# Side-chain replacements in a minibinder against a Rhodococcus methyl-accepting chemotaxis protein

The target was a methyl-accepting chemotaxis protein from Rhodococcus.

Target sequence: MRGGVEGDFGRAAQQIGSAAVSAQLSLQVFADGRNTTAATDTALSDMLEEVDQAVSATADREVDTPDQGTLRAEVLQAANTVTGQIIRGRDIVAGVGEQTELTAVAAELGRTGTELLDLGDRLEAAG

Starting binder sequence: MLTEADVEILIVEHALAVKEKGEDFEEKREDLERKLKEGGSSPETVKQALHLFDKIVKVGEEPLIRLYEQLTQ

All structures and outcomes described here were computed, and none was measured.

## Round 1: E4A/H51Y

The E4A/H51Y variant was predicted to bind more strongly than the starting design and became the baseline. In the binder's first helix, Glu4 had rested against target Leu25 and Gln28, whereas the smaller Ala4 met Gln28 and Val29, and binder Glu8 now reached target Leu25. In the third helix, Tyr51 kept the histidine's contact with target Leu117 and its hydrogen bond to Asp121, while leaning on Asp121 in place of Gln14. Either replacement may have improved the fit.

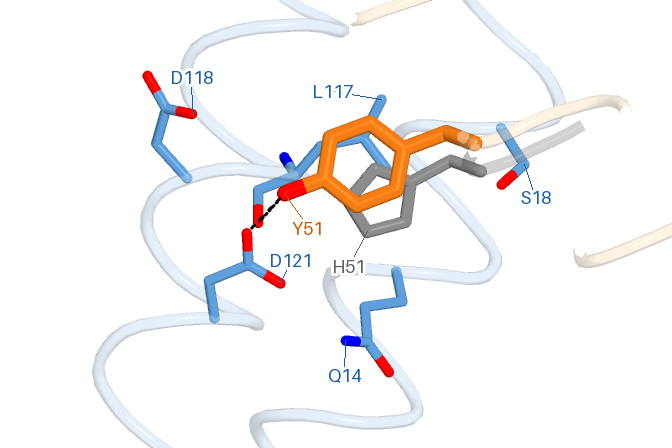
H51Y is shown near target Gln14, Leu117 and Asp121, with the old side chain gray, the new one orange and target residues blue. The close-ups each come from a single predicted structure, whose polar contacts are dashed; the text goes by what most predictions agree on, which may be fewer bonds.

## Round 2: T3Y/A5Y/E8F

With T3Y/A5Y/E8F, predicted binding went down sharply, and the baseline stood. Binder Tyr3, like the threonine, only grazed target Asp32. Tyr5 stayed against target Arg34 and added a backbone hydrogen bond to Asp32, while Phe8 extended from target Leu25 to Val29. However, the binder shifted, losing contacts that included the salt bridge from its Lys55 to target Glu50. Accommodating the new rings may have displaced the rest of the interface.

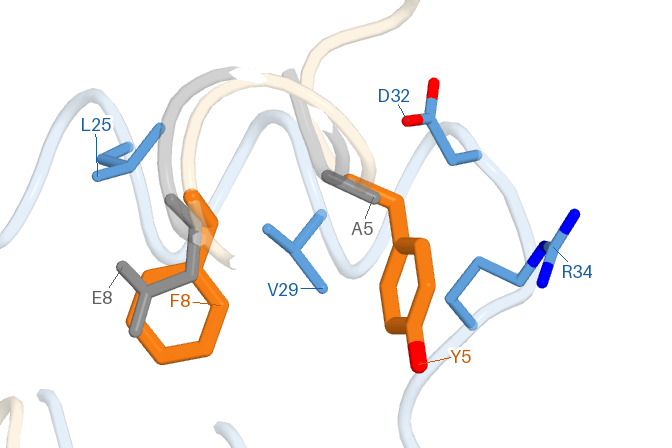
A5Y and E8F are shown with target Leu25, Val29, Asp32 and Arg34.

## Round 3: L52P/L64N/L67E

For L52P/L64N/L67E, computed affinity declined steeply. The binder's leucines had supplied nonpolar contacts: Leu52 to target Ser18 and Val21, Leu64 to Ser22, and Leu67 to Val29 and Asn35. The variant could not be placed reliably on the target. Proline may have distorted the third helix, and the polar replacements may have weakened the packing of the fourth.

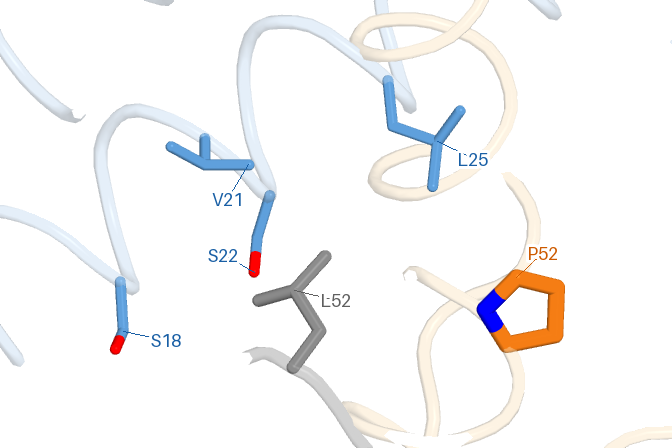
L52P is overlaid on the baseline's pose, beside target Ser18, Val21, Ser22 and Leu25.

## Round 4: Q48S/R66S

In the model, Q48S/R66S bound less strongly than the baseline. Binder Gln48 had formed hydrogen bonds to target Thr114 and the backbone of Gly110, but the shorter serine retained only the contact with Val21. Binder Ser66 gave up the arginine's salt bridge to target Asp46. Lost polar contacts plausibly explained the decline, although the share of each was unresolved.

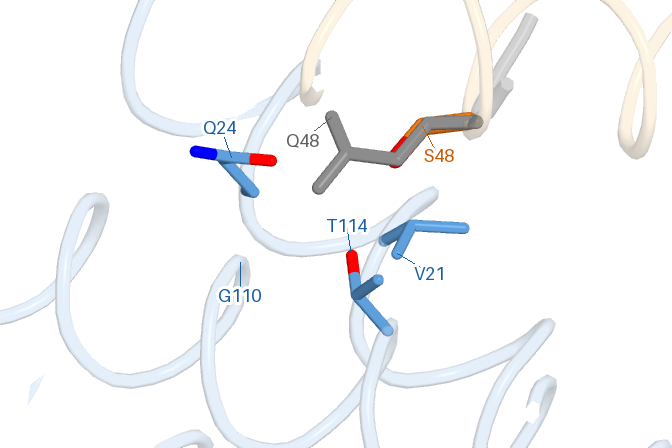
Q48S is shown with target Val21, Gln24, Gly110 and Thr114.

## Round 5: L52R/L67A

With L52R/L67A, expected binding fell far below the baseline, and no dependable arrangement of the complex emerged. Binder Arg52 brought a long, charged side chain to a position that had faced target Ser18 and Val21, while Ala67 removed most of the surface that had met target Val29 and Asn35. Either could have disrupted the packing.

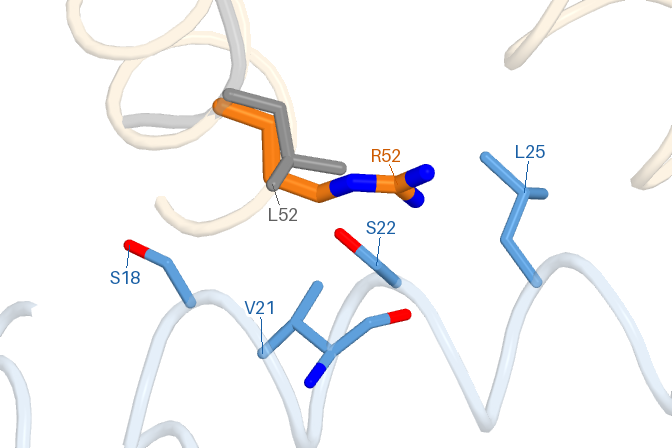
L52R is overlaid on the baseline's pose, near target Ser18, Val21, Ser22 and Leu25.

## Round 6: L52M/L67G

The predicted affinity of L52M/L67G declined greatly. Binder Met52 lay against target Val21, Ser22 and Leu25, having left Ser18. Gly67 made only a backbone hydrogen bond to target Asn35, and binder Tyr51 lost its hold on target Asp121, although some new contacts formed elsewhere. Glycine offers no side chain and tends to destabilize helices, making it a plausible cause, but the methionine was not tested separately.

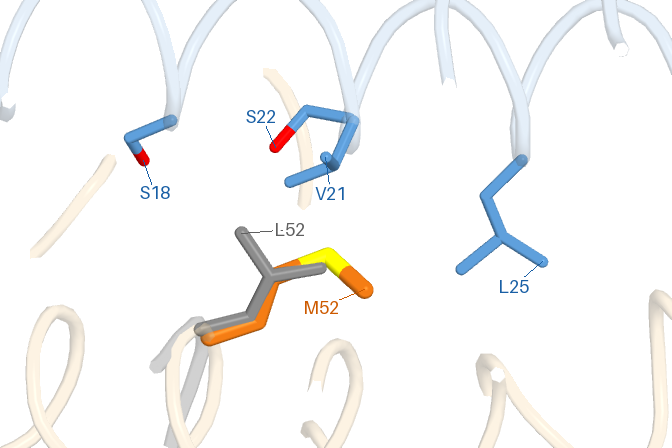
L52M is shown with target Ser18, Val21, Ser22 and Leu25.

## Round 7: A4L

The A4L variant was predicted to bind far less strongly than the baseline. Binder Ala4 had sat against target Gln28 and Val29, and with leucine the binder's placement became uncertain. Since the starting design had accommodated glutamate here, the difficulty may have been leucine's branched bulk more than its length.

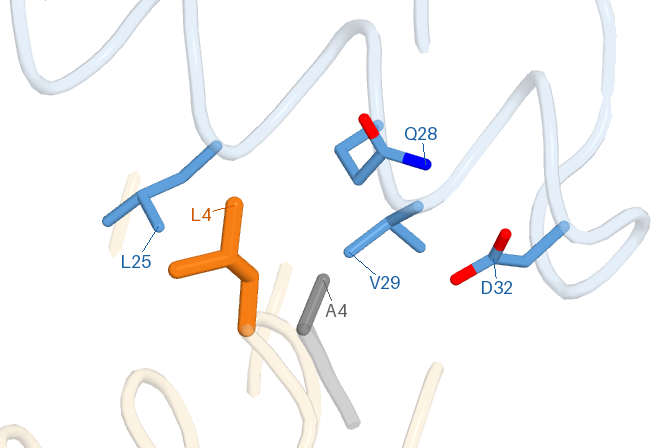
A4L is shown with target Leu25, Gln28, Val29 and Asp32.

## Round 8: K47H

With K47H, modelled binding went down. Lys47, in the binder's third helix, had touched target Thr114 and formed a salt bridge with Asp118. Histidine made only a hydrogen bond to Asp118, and binder Tyr51 exchanged its contacts with target Asp121 for a hydrogen bond to Gln14. A long, positive side chain probably suited this acidic patch better than a shorter, mostly neutral ring.

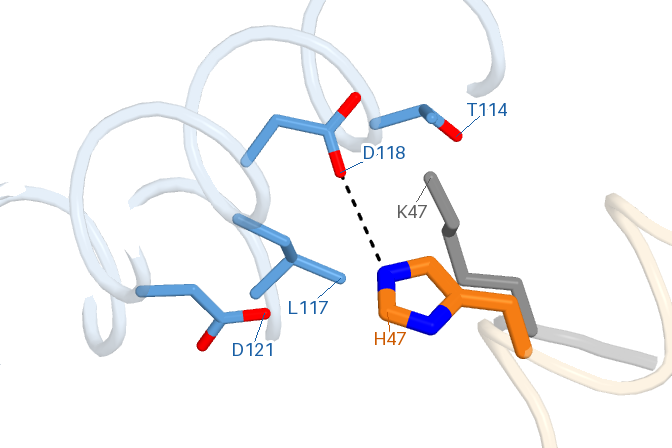
K47H is shown with target Thr114, Leu117, Asp118 and Asp121.

## Round 9: E61L

For E61L, computed affinity dropped steeply. Glu61, in a binder loop, had lain close to the like charge of target Glu50, so removing it might have seemed helpful. Yet leucine merely brushed target Ser22, binder Lys55 lost its salt bridge to Glu50, and binder Pro63 left target Ala43. These losses may have outweighed any relief from repulsion.

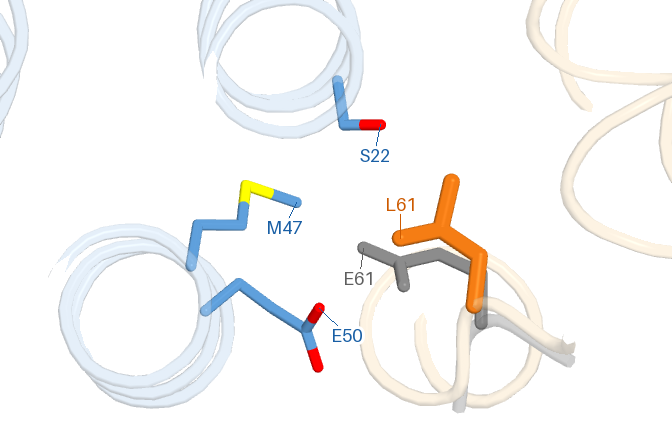
E61L is shown with target Ser22, Met47 and Glu50.

## Round 10: E61T/L71Y

In the prediction, E61T/L71Y bound much less strongly than the baseline. Threonine removed the binder's charge near target Glu50, while tyrosine replaced a fourth-helix leucine that had rested on target Val29 and Arg34. The resulting complex was too uncertain for its contacts to explain the loss.

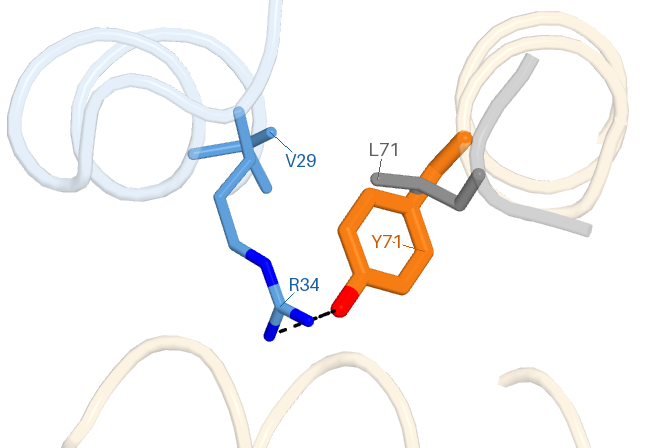
L71Y is shown with target Val29 and Arg34.

## Round 11: L52A/E61Q/L67V

With L52A/E61Q/L67V, predicted binding went down a long way. Neither Ala52 nor Gln61 of the binder held a steady target contact, and Val67 only skimmed target Ser26, Val29, Asn35 and Ala43. Binder Gln48 traded its hydrogen bonds with target Gly110 and Thr114 for one with Ser22. Shortening both leucines probably left the interface poorly filled, despite a new salt bridge from binder Lys47 to target Asp121.

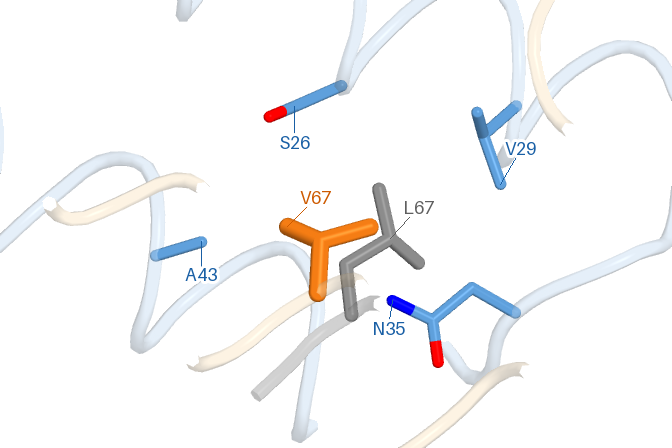
L67V is shown with target Ser26, Val29, Asn35 and Ala43.

## Round 12: R66H/L67T

The expected affinity of R66H/L67T declined sharply. Binder His66 lost the salt bridge to target Asp46, and Thr67 made only glancing contact with target Asn35 and Ala43. Every variant lacking Leu67 had fared much worse, which suggested a need for its nonpolar bulk, though it was never replaced alone.

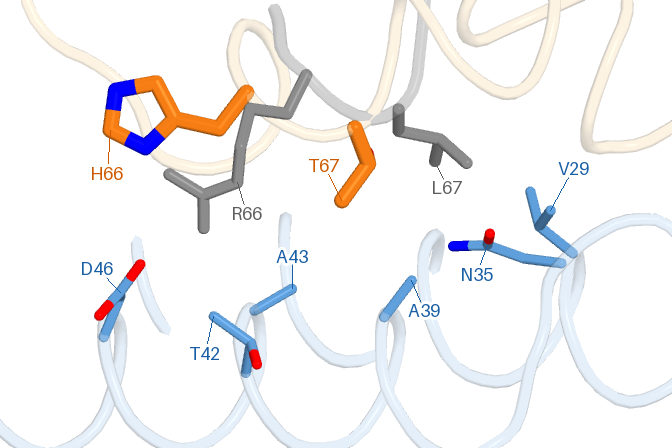
R66H and L67T are shown near target Val29, Asn35, Ala43 and Asp46.

## Round 13: L64Y

The L64Y variant was computed to bind far less strongly than the baseline, which still carried only E4A/H51Y. Leu64, in the binder's fourth helix, had lain against target Ser22, and tyrosine left no convincing binding arrangement. The space there was probably too tight for an aromatic ring.

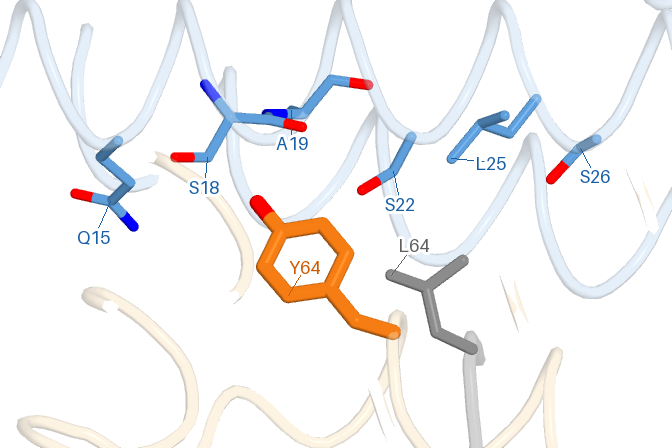
L64Y is shown near target Ser18, Ala19, Ser22, Leu25 and Ser26.

## Round 14: K55Y

With K55Y, predicted binding went up, and the replacement joined the baseline. Lys55, in the binder's third helix, had touched target Ser18 and paired with Glu50. Tyrosine surrendered that salt bridge but lay across target Gln14, Gln15 and Ser18. Broad contact between a flat ring and this polar helical surface was apparently worth more than the charge pair.

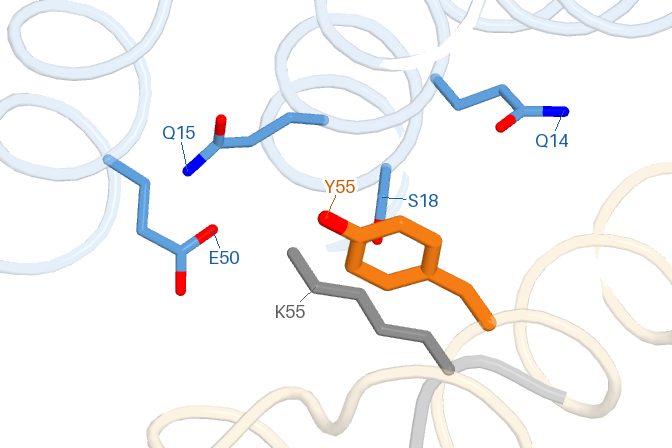
K55Y is shown with target Gln14, Gln15, Ser18 and Glu50.

## Round 15: A5E/K21G/E61F

For A5E/K21G/E61F, modelled affinity held about steady, and the baseline was kept. Binder Glu5 added a salt bridge to the existing contact with target Arg34. Binder Glu61 had by now formed hydrogen bonds to target Ser18 and Ser22, while still near Glu50. Phenylalanine exchanged these bonds and the repulsion for packing against Ser18, Ala19 and Glu50.

Binder position 21 had no steady target contact before or after, and binder Glu8 lost touch with target Leu25. That loss, or a glycine loosening the first helix, may have offset any gains.

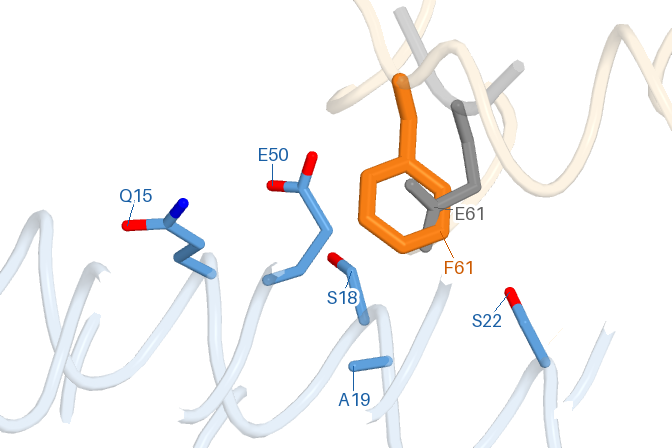
E61F is shown with target Gln15, Ser18, Ala19, Ser22 and Glu50.

## Round 16: A5E/E8I/E61F

The A5E/E8I/E61F variant was predicted to bind more strongly than the baseline and replaced it. Binder Glu5 and Phe61 made the same contacts as in the preceding round, and binder Leu71 again left target Arg34 and met Asn35. This time binder position 8 stayed against target Leu25, where isoleucine was plausibly a better nonpolar partner than glutamate. Because this variant also retained binder Lys21, its advantage could not be assigned to Ile8 alone.

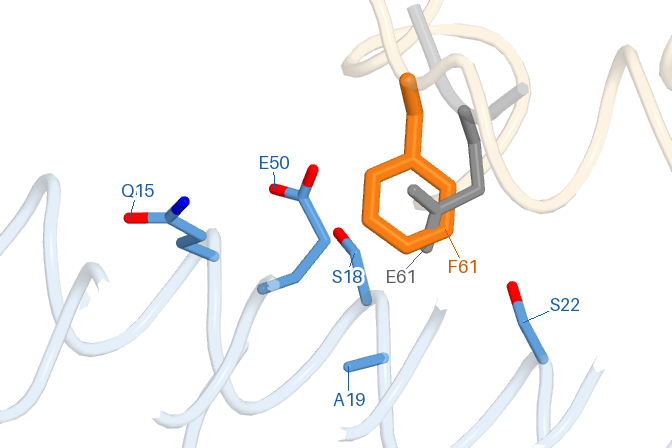
E61F is shown in this variant beside target Gln15, Ser18, Ala19, Ser22 and Glu50.

## Round 17: L16K

With L16K, computed binding stayed about level, and the replacement was not carried forward. Neither leucine nor lysine at this site in the binder's first helix held a steady target contact, which probably explained the tolerance for a new charge.

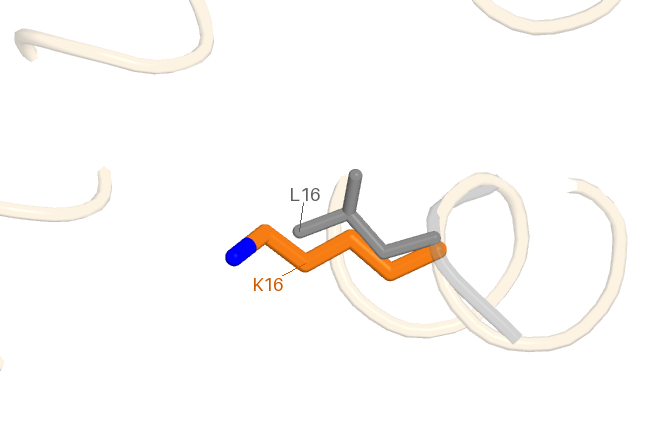
L16K is shown with no target residue near enough to be drawn.

## Round 18: E5N/V7A/R66Q

The predicted affinity of E5N/V7A/R66Q held roughly steady, leaving the baseline unchanged. Binder Asn5 still touched target Arg34 but without a salt bridge, Ala7 lost a faint contact with target Leu25, and Gln66 lost the bridge to target Asp46. The contacts did not explain why this cost so little. Neither bridge appeared essential here, hinting that the accompanying replacements mattered more than the loss of Arg66 in rounds 4 and 12.

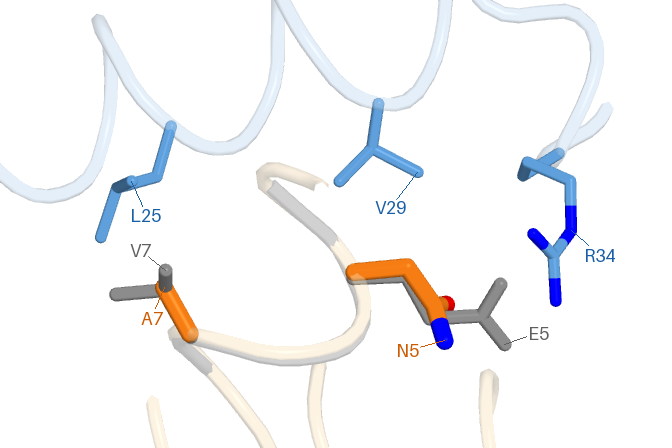
E5N and V7A are shown with target Leu25, Val29 and Arg34.

## Round 19: L64I

In the model, L64I bound about as strongly as the baseline and was not adopted. Binder Ile64 rested against target Ser22, which the leucine by then only grazed. Set beside L64Y, this suggested that the site tolerated a change in branching more readily than a larger ring.

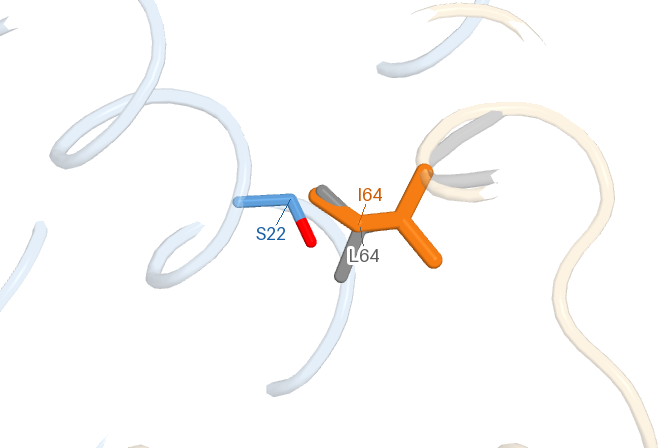
L64I is shown with target Ser22.

## The final design and what the target favors

The best design overall was that of round 16. It carried E4A/A5E/E8I/H51Y/K55Y/E61F, had a confidently modelled interface, and was predicted to bind far better than the start.

Final binder sequence: MLTAEDVIILIVEHALAVKEKGEDFEEKREDLERKLKEGGSSPETVKQALYLFDYIVKVGFEPLIRLYEQLTQ

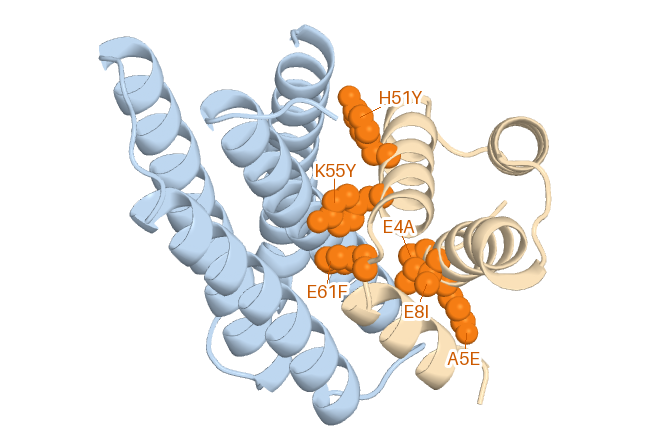
The whole final complex is shown with the target pale blue, the binder pale orange and the side chains that differ from the start as orange spheres.

The predictions favored aliphatic side chains along the target helix running from Ser18 to Val29. In the final design, binder Ile8 met target Leu25, Leu52 met Ser18 and Val21, and Leu67 met Ser26 and Ala43. A small alanine suited binder position 4, and either leucine or isoleucine suited position 64. Aromatic rings were favored at particular binder sites: Tyr51 against target Leu117, Asp118 and Asp121, Tyr55 against Gln14, Gln15 and Ser18, and Phe61 against Ser18, Ala19 and Glu50. Of the retained replacements, only K55Y was tested alone.

Among polar contacts, the predictions favored a long, positive binder Lys47 opposite target Asp118 and, less certainly, binder Gln48 reaching target Gly110 and Thr114. The salt bridges from binder positions 5 and 66 appeared more dispensable. Within the binder, the predictions argued against leucine at 4 or 61, tyrosine at 64, several new rings together near the amino terminus, and combinations that gave up Leu52 or Leu67 for short, charged or helix-breaking residues.